# Minibinder variants against a HotDog ACOT-type protein

The target is a HotDog ACOT-type domain-containing protein from Bacillota.

Target sequence: MNKLSSDSLIYISEVMMPHQANVAGNIHGGEIIKIMDSAAYASARRYARSNVVTARIDEVEFHLPIMIGDLVTCTAQVVYVGKSSMEVAVTVDVEDLETEGKKRALSAFFTMVALDKKGRPNPVACLELVTPEEKQAFAEGQKRYEAHKQRKRNK

Starting binder: GMEFLGADVVEHRGRRYRVQVFLLEDTLIVFAFLRDQDGNRVLAVVTEDHPDHYEVTAFDEDGHPFRFVVPNANN

Modelled complex:
Amino acid sequence: MNKLSSDSLIYISEVMMPHQANVAGNIHGGEIIKIMDSAAYASARRYARSNVVTARIDEVEFHLPIMIGDLVTCTAQVVYVGKSSMEVAVTVDVEDLETEGKKRALSAFFTMVALDKKGRPNPVACLELVTPEEKQAFAEGQKRYEAHKQRKRNK
Amino acid sequence: GMEFLGADVVEHRGRRYRVQVFLLEDTLIVFAFLRDQDGNRVLAVVTEDHPDHYEVTAFDEDGHPFRFVVPNANN
């Protein structure tokens, strides 16, 4: 049975706290990556209904600094699937709670691998592609997967 | 199954991490664990793959990234 990308949609929101920041008030990028990883995990776990692990993070783009007191919202969604792997697109929107409007602060692609209870690869459902945007995202995900596969063939 | 490719112990900010790199199908996976605290896994990924070693980026509990190299045990 094919699954829809929308079936994997996850949101995680968090207000940024002082302990997550440097002395200038900028939130450490690693704090944001950890929230993104949690969102990617939940998205991939919902899709696969098995254990999943993060294998790669690709195309990380930092657009804006994130500050103490900002509301960070991570949106995660499976956009490409291989046999046992899923690529989750994760975006981070930031809201300054004293103003209106959201801005895109960060995006990345997380490769998540599904595992069975014995730690072996667990095949995942095929992704049903409905819109042209989904078809394009899948094609781009396939290109990223193939590029990394070529690098690993040295093993 | 998973093919073991290498392991190391890395020190970062006074803490020690046991790291292991595996190949699962066509995908490199890193398991990184804080050795002195309950064995909690931290996020770690291979950032560059080389014939004789792997460049890894990991993120500690405080969100600080740290980078290290894991030698390929099969060389």

All structures and binding outcomes here are computed predictions, not experimental measurements.

## Step 1: T27E + V45I

What do a loop glutamate and a larger strand 4 side chain do for the binder?

Result: The pair ranks better than the start and becomes the baseline. Glu27 keeps threonine's contact with target Val113, adding packing, a salt bridge to Arg56 and a hydrogen bond to His148. Ile45 meets target Ile57 instead of Ala55 and Arg56. Either change could be responsible.

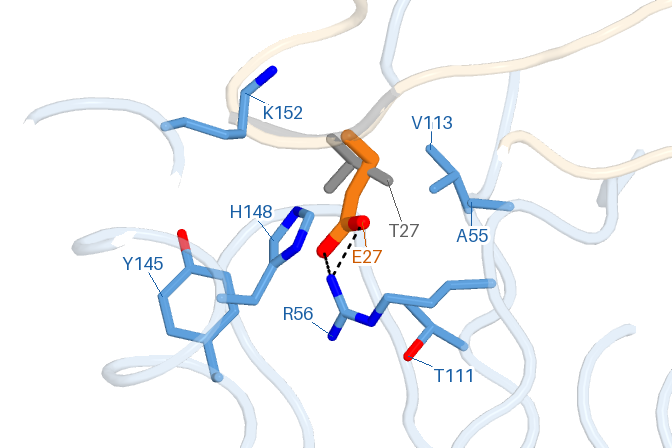
T27E near target Arg56 and His148, with the old side chain gray, the new one orange and target residues blue. Only one of the repeated predictions is pictured each time, with dashes for its possible hydrogen bonds; a bond that most other predictions lack is treated as absent in the text.

## Step 2: F59I

How does isoleucine compare with phenylalanine on binder strand 5?

Result: Predicted affinity rises, and F59I joins the baseline. Ile59 retains contact with target Gly30 and Ile33 and adds Lys34, so its branched shape may suit this helix.

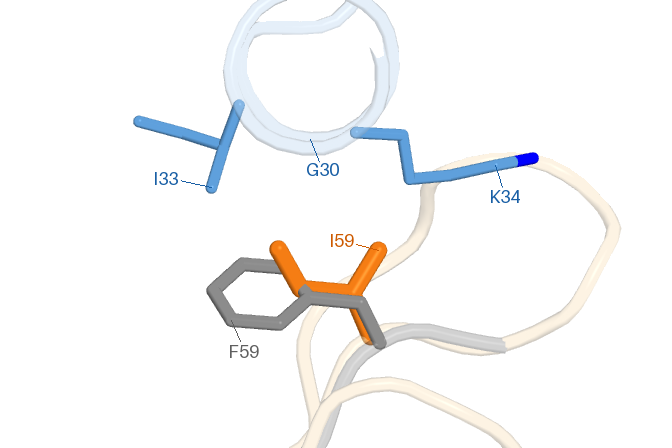
F59I beside target Gly30, Ile33 and Lys34.

## Step 3: G63N

What if binder Gly63, on strand 6, gains a polar side chain?

Result: The ranking is about level, so the baseline stays. Where glycine only brushed the target, Asn63 hydrogen-bonds to Glu31. Binder Ile59 and Glu61 lose their contacts with target Lys34, possibly cancelling the gain.

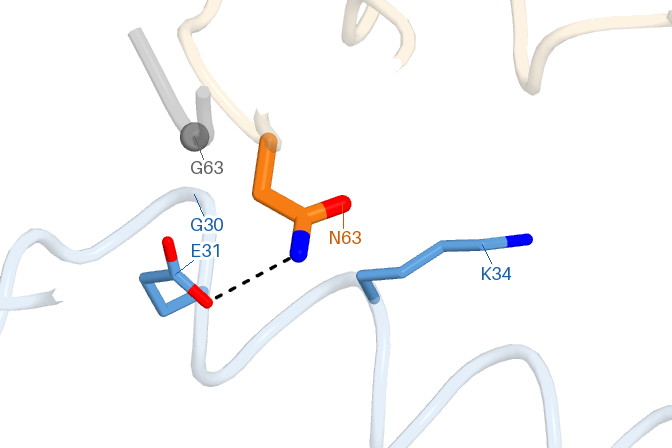
G63N near target Gly30, Glu31 and Lys34.

## Step 4: R41M

What follows from making binder loop residue Arg41 neutral?

Result: Predicted binding is weaker, and Arg41 stays. It only grazes target Val53 and Thr54, while methionine makes no lasting contact. These contacts explain little.

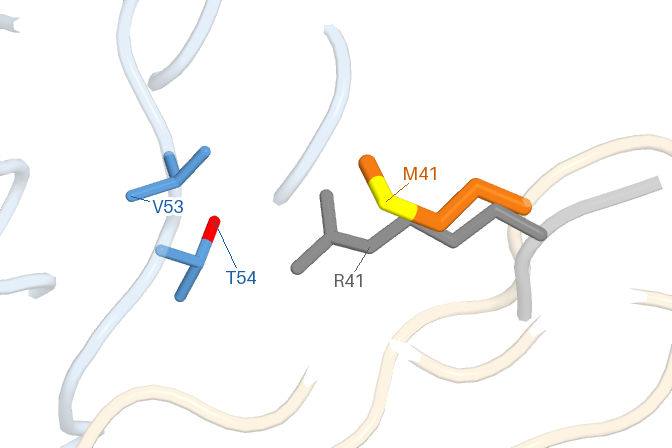
R41M near target Val53 and Thr54.

## Step 5: L43Y + I45M

How does the binder fare with a loop tyrosine and a strand 4 methionine?

Result: It ranks far worse, and both changes are dropped. Leu43 rested on target Asp37 and Thr54, and Ile45 on Ile57. The variant cannot be placed reliably, so its contacts are unknown.

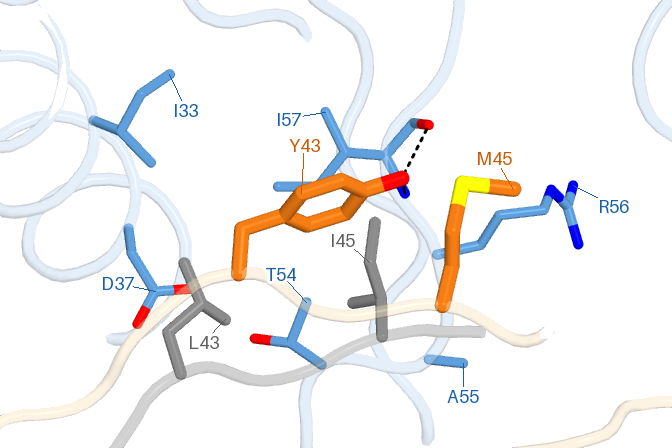
L43Y + I45M near target Asp37, Thr54 and Ile57.

## Step 6: D49N

Does the charge of binder Asp49, on strand 4, matter?

Result: Predicted affinity holds roughly steady, and Asp49 stays. Asparagine gives up packing and a backbone hydrogen bond with target Lys155 and merely skims Lys152, suggesting those contacts contribute little.

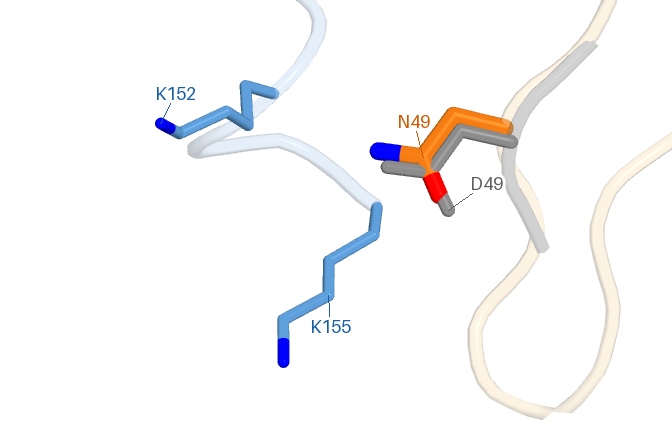
D49N near target Lys152 and Lys155.

## Step 7: E25H

What happens when histidine replaces binder loop residue Glu25?

Result: Predicted affinity falls sharply, so Glu25 remains. Histidine still lies against target Pro121 but lacks the hydrogen bond to Ser84, a plausible cause. Binder Asp26 also loses packing against target Tyr145.

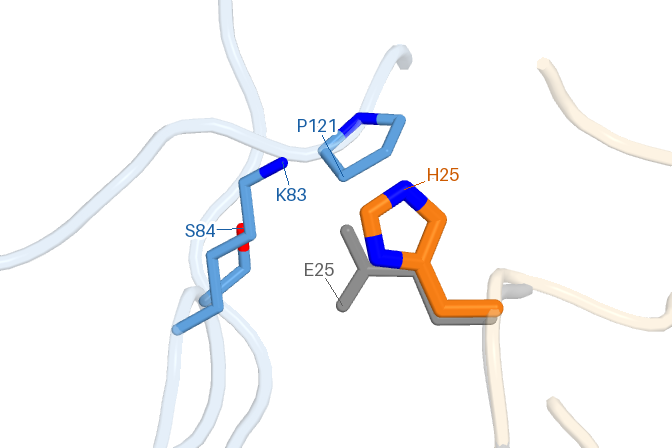
E25H near target Lys83, Ser84 and Pro121.

## Step 8: I45S + G63K

What about serine on binder strand 4 and lysine on strand 6?

Result: The pair comes out far behind in the prediction and is discarded. Serine may be too small and polar to replace Ile45 against target Ile57, while lysine adds bulk where glycine hardly made contact. Without a dependable pose, the cause stays open.

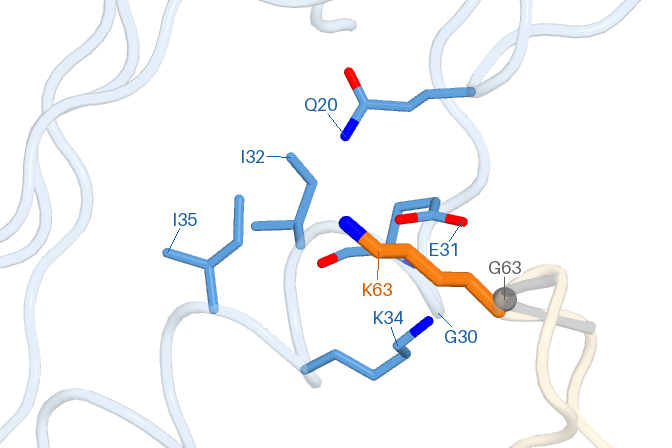
G63K laid onto the earlier design's pose, near target Gly30, Glu31 and Lys34.

## Step 9: E27Y + L43K

How do tyrosine and lysine perform in these binder loops?

Result: Predicted binding is much weaker, and neither is kept. Tyrosine cannot reproduce Glu27's salt bridge to target Arg56, and lysine puts charge where Leu43 met target Asp37 and Thr54. The new arrangement is too uncertain to interpret.

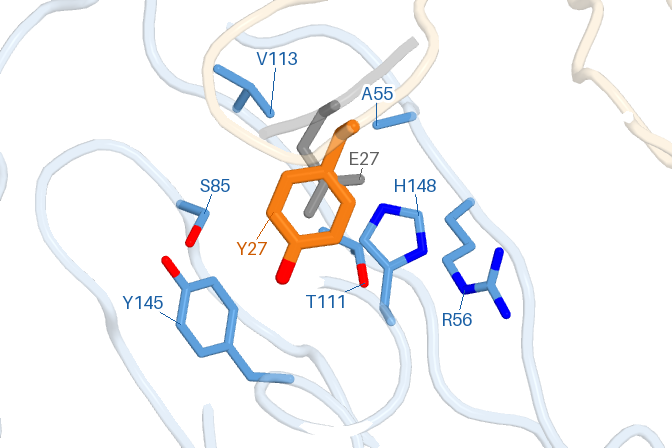
E27Y near target Arg56, Val113 and His148.

## Step 10: I45F + G63S

What comes of a ring on binder strand 4 and a hydroxyl on strand 6?

Result: The variant ranks worse and is set aside. Phe45 contacts target Ile57, as isoleucine did, and Ser63 adds hydrogen bonds to target Glu31 and Lys34. Extra contacts need not improve a design.

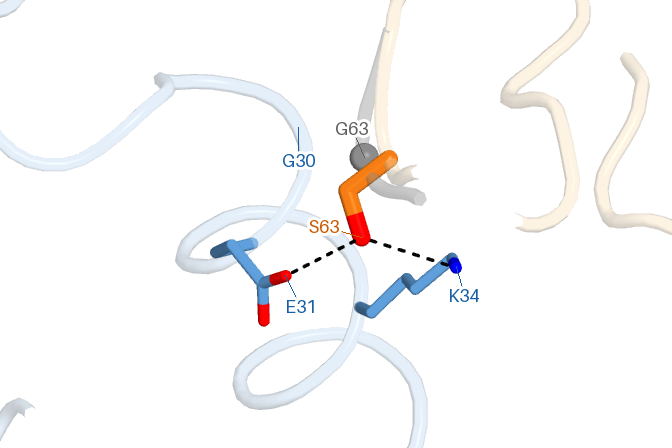
G63S near target Gly30, Glu31 and Lys34.

## Step 11: L24E + G63L

What if binder strand 2 gains a charge and strand 6 a leucine?

Result: Predicted affinity falls steeply, leaving the baseline unchanged. No trustworthy pose emerges. Glutamate may suit Leu24's nonpolar site on target Val113 and Pro121 poorly, or leucine may crowd the space beside Gly63.

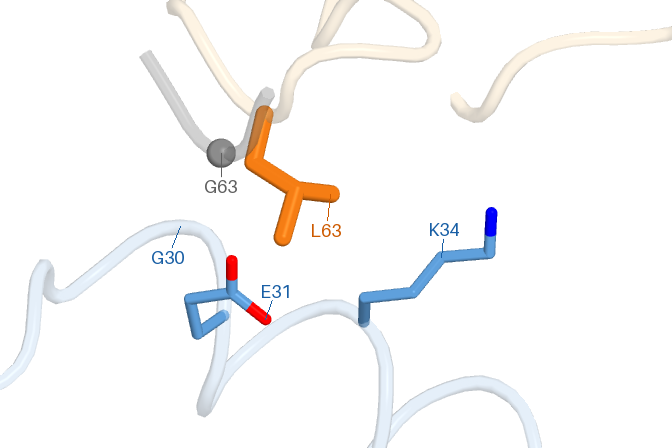
G63L near target Gly30, Glu31 and Lys34.

## Step 12: D60E + G63S

How does Ser63 combine with a longer acid on binder strand 5?

Result: This combination ranks far worse and is dropped. Position 60 shifts from grazing target Lys34 to grazing Gly30, and Ser63 gains a hydrogen bond between its backbone and that of target Gly30. The contacts do not explain the loss.

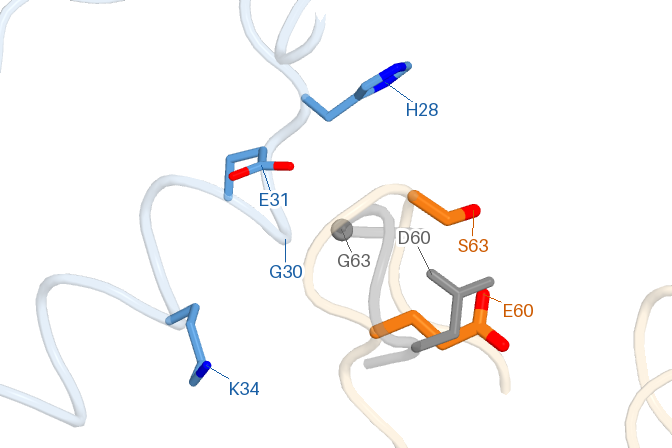
D60E + G63S near target Gly30, Glu31 and Lys34.

## Step 13: M2Q + E25N

What do amides do on binder strand 1 and at loop position 25?

Result: Predicted binding is far weaker, so neither carries forward. Gln2 loosens methionine's contact with target Gly119. Asn25, like histidine earlier, keeps target Pro121 but loses the Ser84 hydrogen bond, which may again matter.

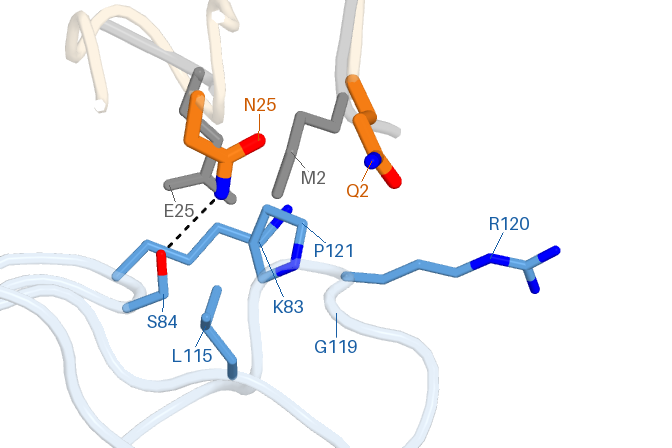
M2Q + E25N near target Ser84, Gly119 and Pro121.

## Step 14: M2Q + I59F

What if Gln2 accompanies a return to phenylalanine on binder strand 5?

Result: The prediction is about even, and the baseline stands. Phe59 loses target Lys34 and Gln2 makes only glancing contacts, but binder Asp26 gains a salt bridge to target Lys152, perhaps compensating. This points toward E25N as the problem in step 13, without isolating it.

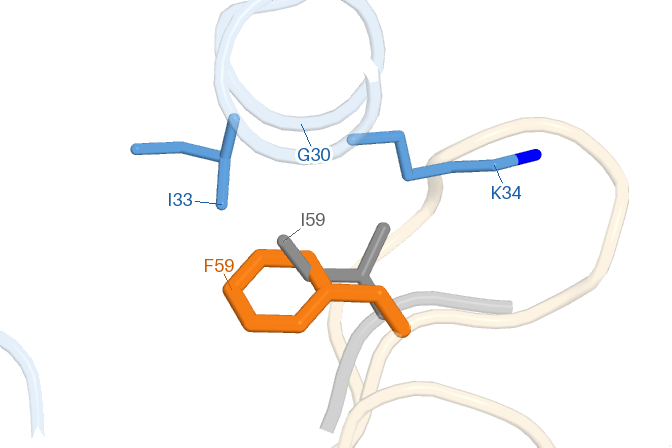
I59F beside target Gly30, Ile33 and Lys34.

## Step 15: E27A + I29W

How does the binder respond to a smaller loop residue and a larger one on strand 3?

Result: It comes out far behind in the prediction, and both changes are discarded. Ala27 loses the bonds to target Arg56 and His148. Trp29 leaves target Val53 and Ala55 for Arg56, Thr111 and His148, while binder Asp26 loses its hydrogen bonds to target Tyr145 and His148. The new packing apparently cannot compensate.

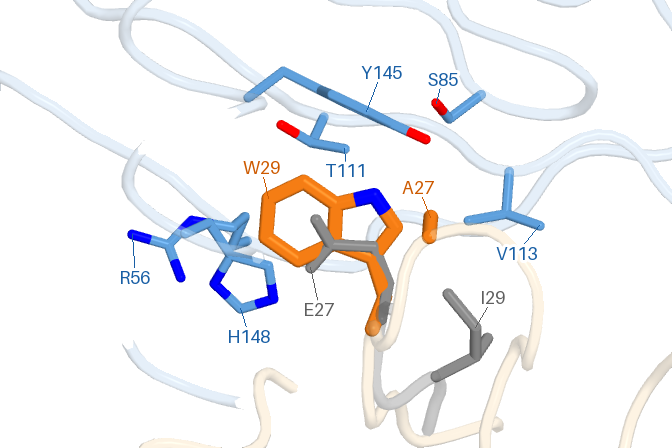
E27A + I29W near target Arg56, Thr111 and His148, with the old binder laid onto the new pose.

## Step 16: R41V

How does a short, branched residue do at binder loop position 41?

Result: Valine ranks far worse, so arginine remains. The faint contacts with target Val53 and Thr54 vanish, as does binder Asp26's packing against target Tyr145. Both replacements remove a charge, which may matter, but the contacts do not account for so large a loss.

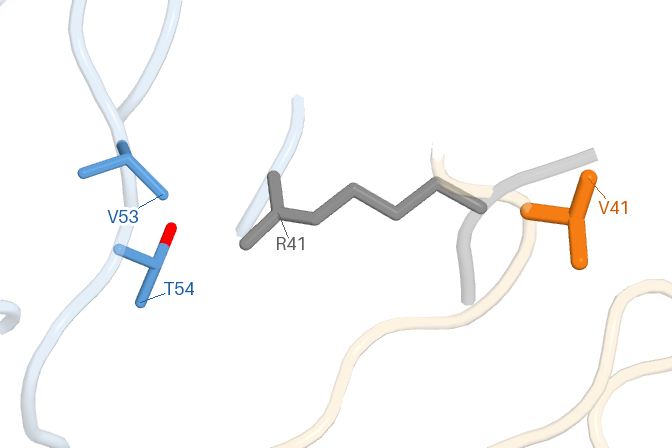
R41V near target Val53 and Thr54.

## Step 17: D62H

What does histidine do in place of binder loop residue Asp62?

Result: Predicted binding is essentially unchanged, and Asp62 stays. Both side chains only skim target Glu31 and Lys34, consistent with a peripheral role.

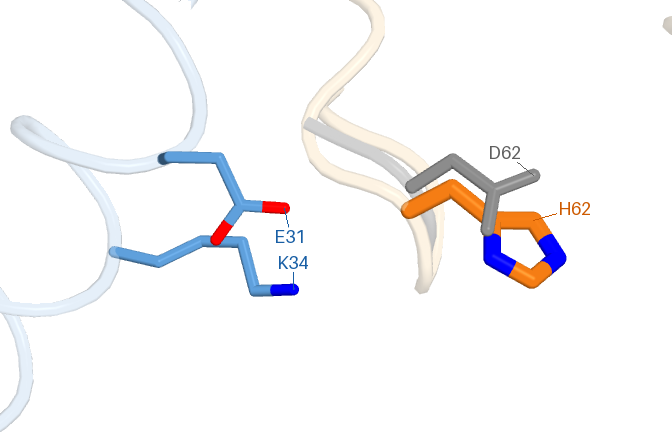
D62H near target Glu31 and Lys34.

## Step 18: F33V

What happens when valine replaces a ring on binder strand 3?

Result: Predicted affinity rises greatly, and F33V enters the baseline. Phe33 had no stable target contact, whereas Val33 sits against target Val53. Binder Met2 gains target Leu115 and Pro121, Asp26 trades target Tyr145 for a salt bridge to Lys83, and Glu25 leaves target Pro121. The smaller side chain may let the binder settle differently.

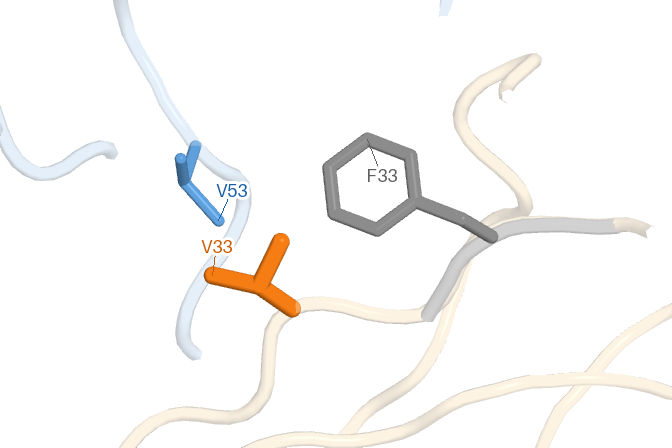
F33V beside target Val53, with the old binder laid onto the new pose.

## T27E + F33V + V45I + F59I

The best design carries these four changes, ranks far better than the start and has a confidently predicted interface.

Final binder: GMEFLGADVVEHRGRRYRVQVFLLEDELIVFAVLRDQDGNRVLAIVTEDHPDHYEVTAIDEDGHPFRFVVPNANN

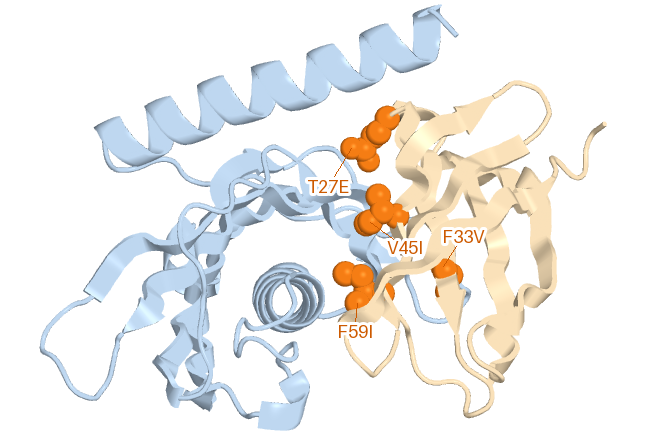
The whole final complex, with the target pale blue, the binder pale orange and side chains that differ from the start as orange spheres.

## What this target wants

The predictions favor nonpolar side chains across the target's strands: binder Phe31 and Val33 on target Val53, Leu24 on Val113, Leu43 on Thr54, and Ile45 on Ala55 and Arg56. Alongside them, binder Met2 covers target Leu115 and Pro121, and Ile59 meets the target helix at Gly30, Ile33 and Lys34. Single changes favor compact, branched residues over phenylalanine at binder position 33 and, less firmly, 59.

Acidic residues are favored at binder loop positions 25 to 27. In the final model, Asp26 pairs with target Lys83, while Glu27 has moved from target Arg56 to hydrogen-bond with Ser85, Tyr145 and the backbone of Lys83 and Ser84. Support for Glu25 comes from the earlier baseline. Binder Glu48 and Asp49 pair with target Lys155, although Asp49 was replaceable when tested.

The predictions argue against replacing binder Arg41 with a nonpolar residue, and no variant that replaced Gly63 came out ahead. They also discourage charge at binder positions 24 and 43, large rings at 29 and 43, and departures from Ile45, though these warnings rest on paired changes.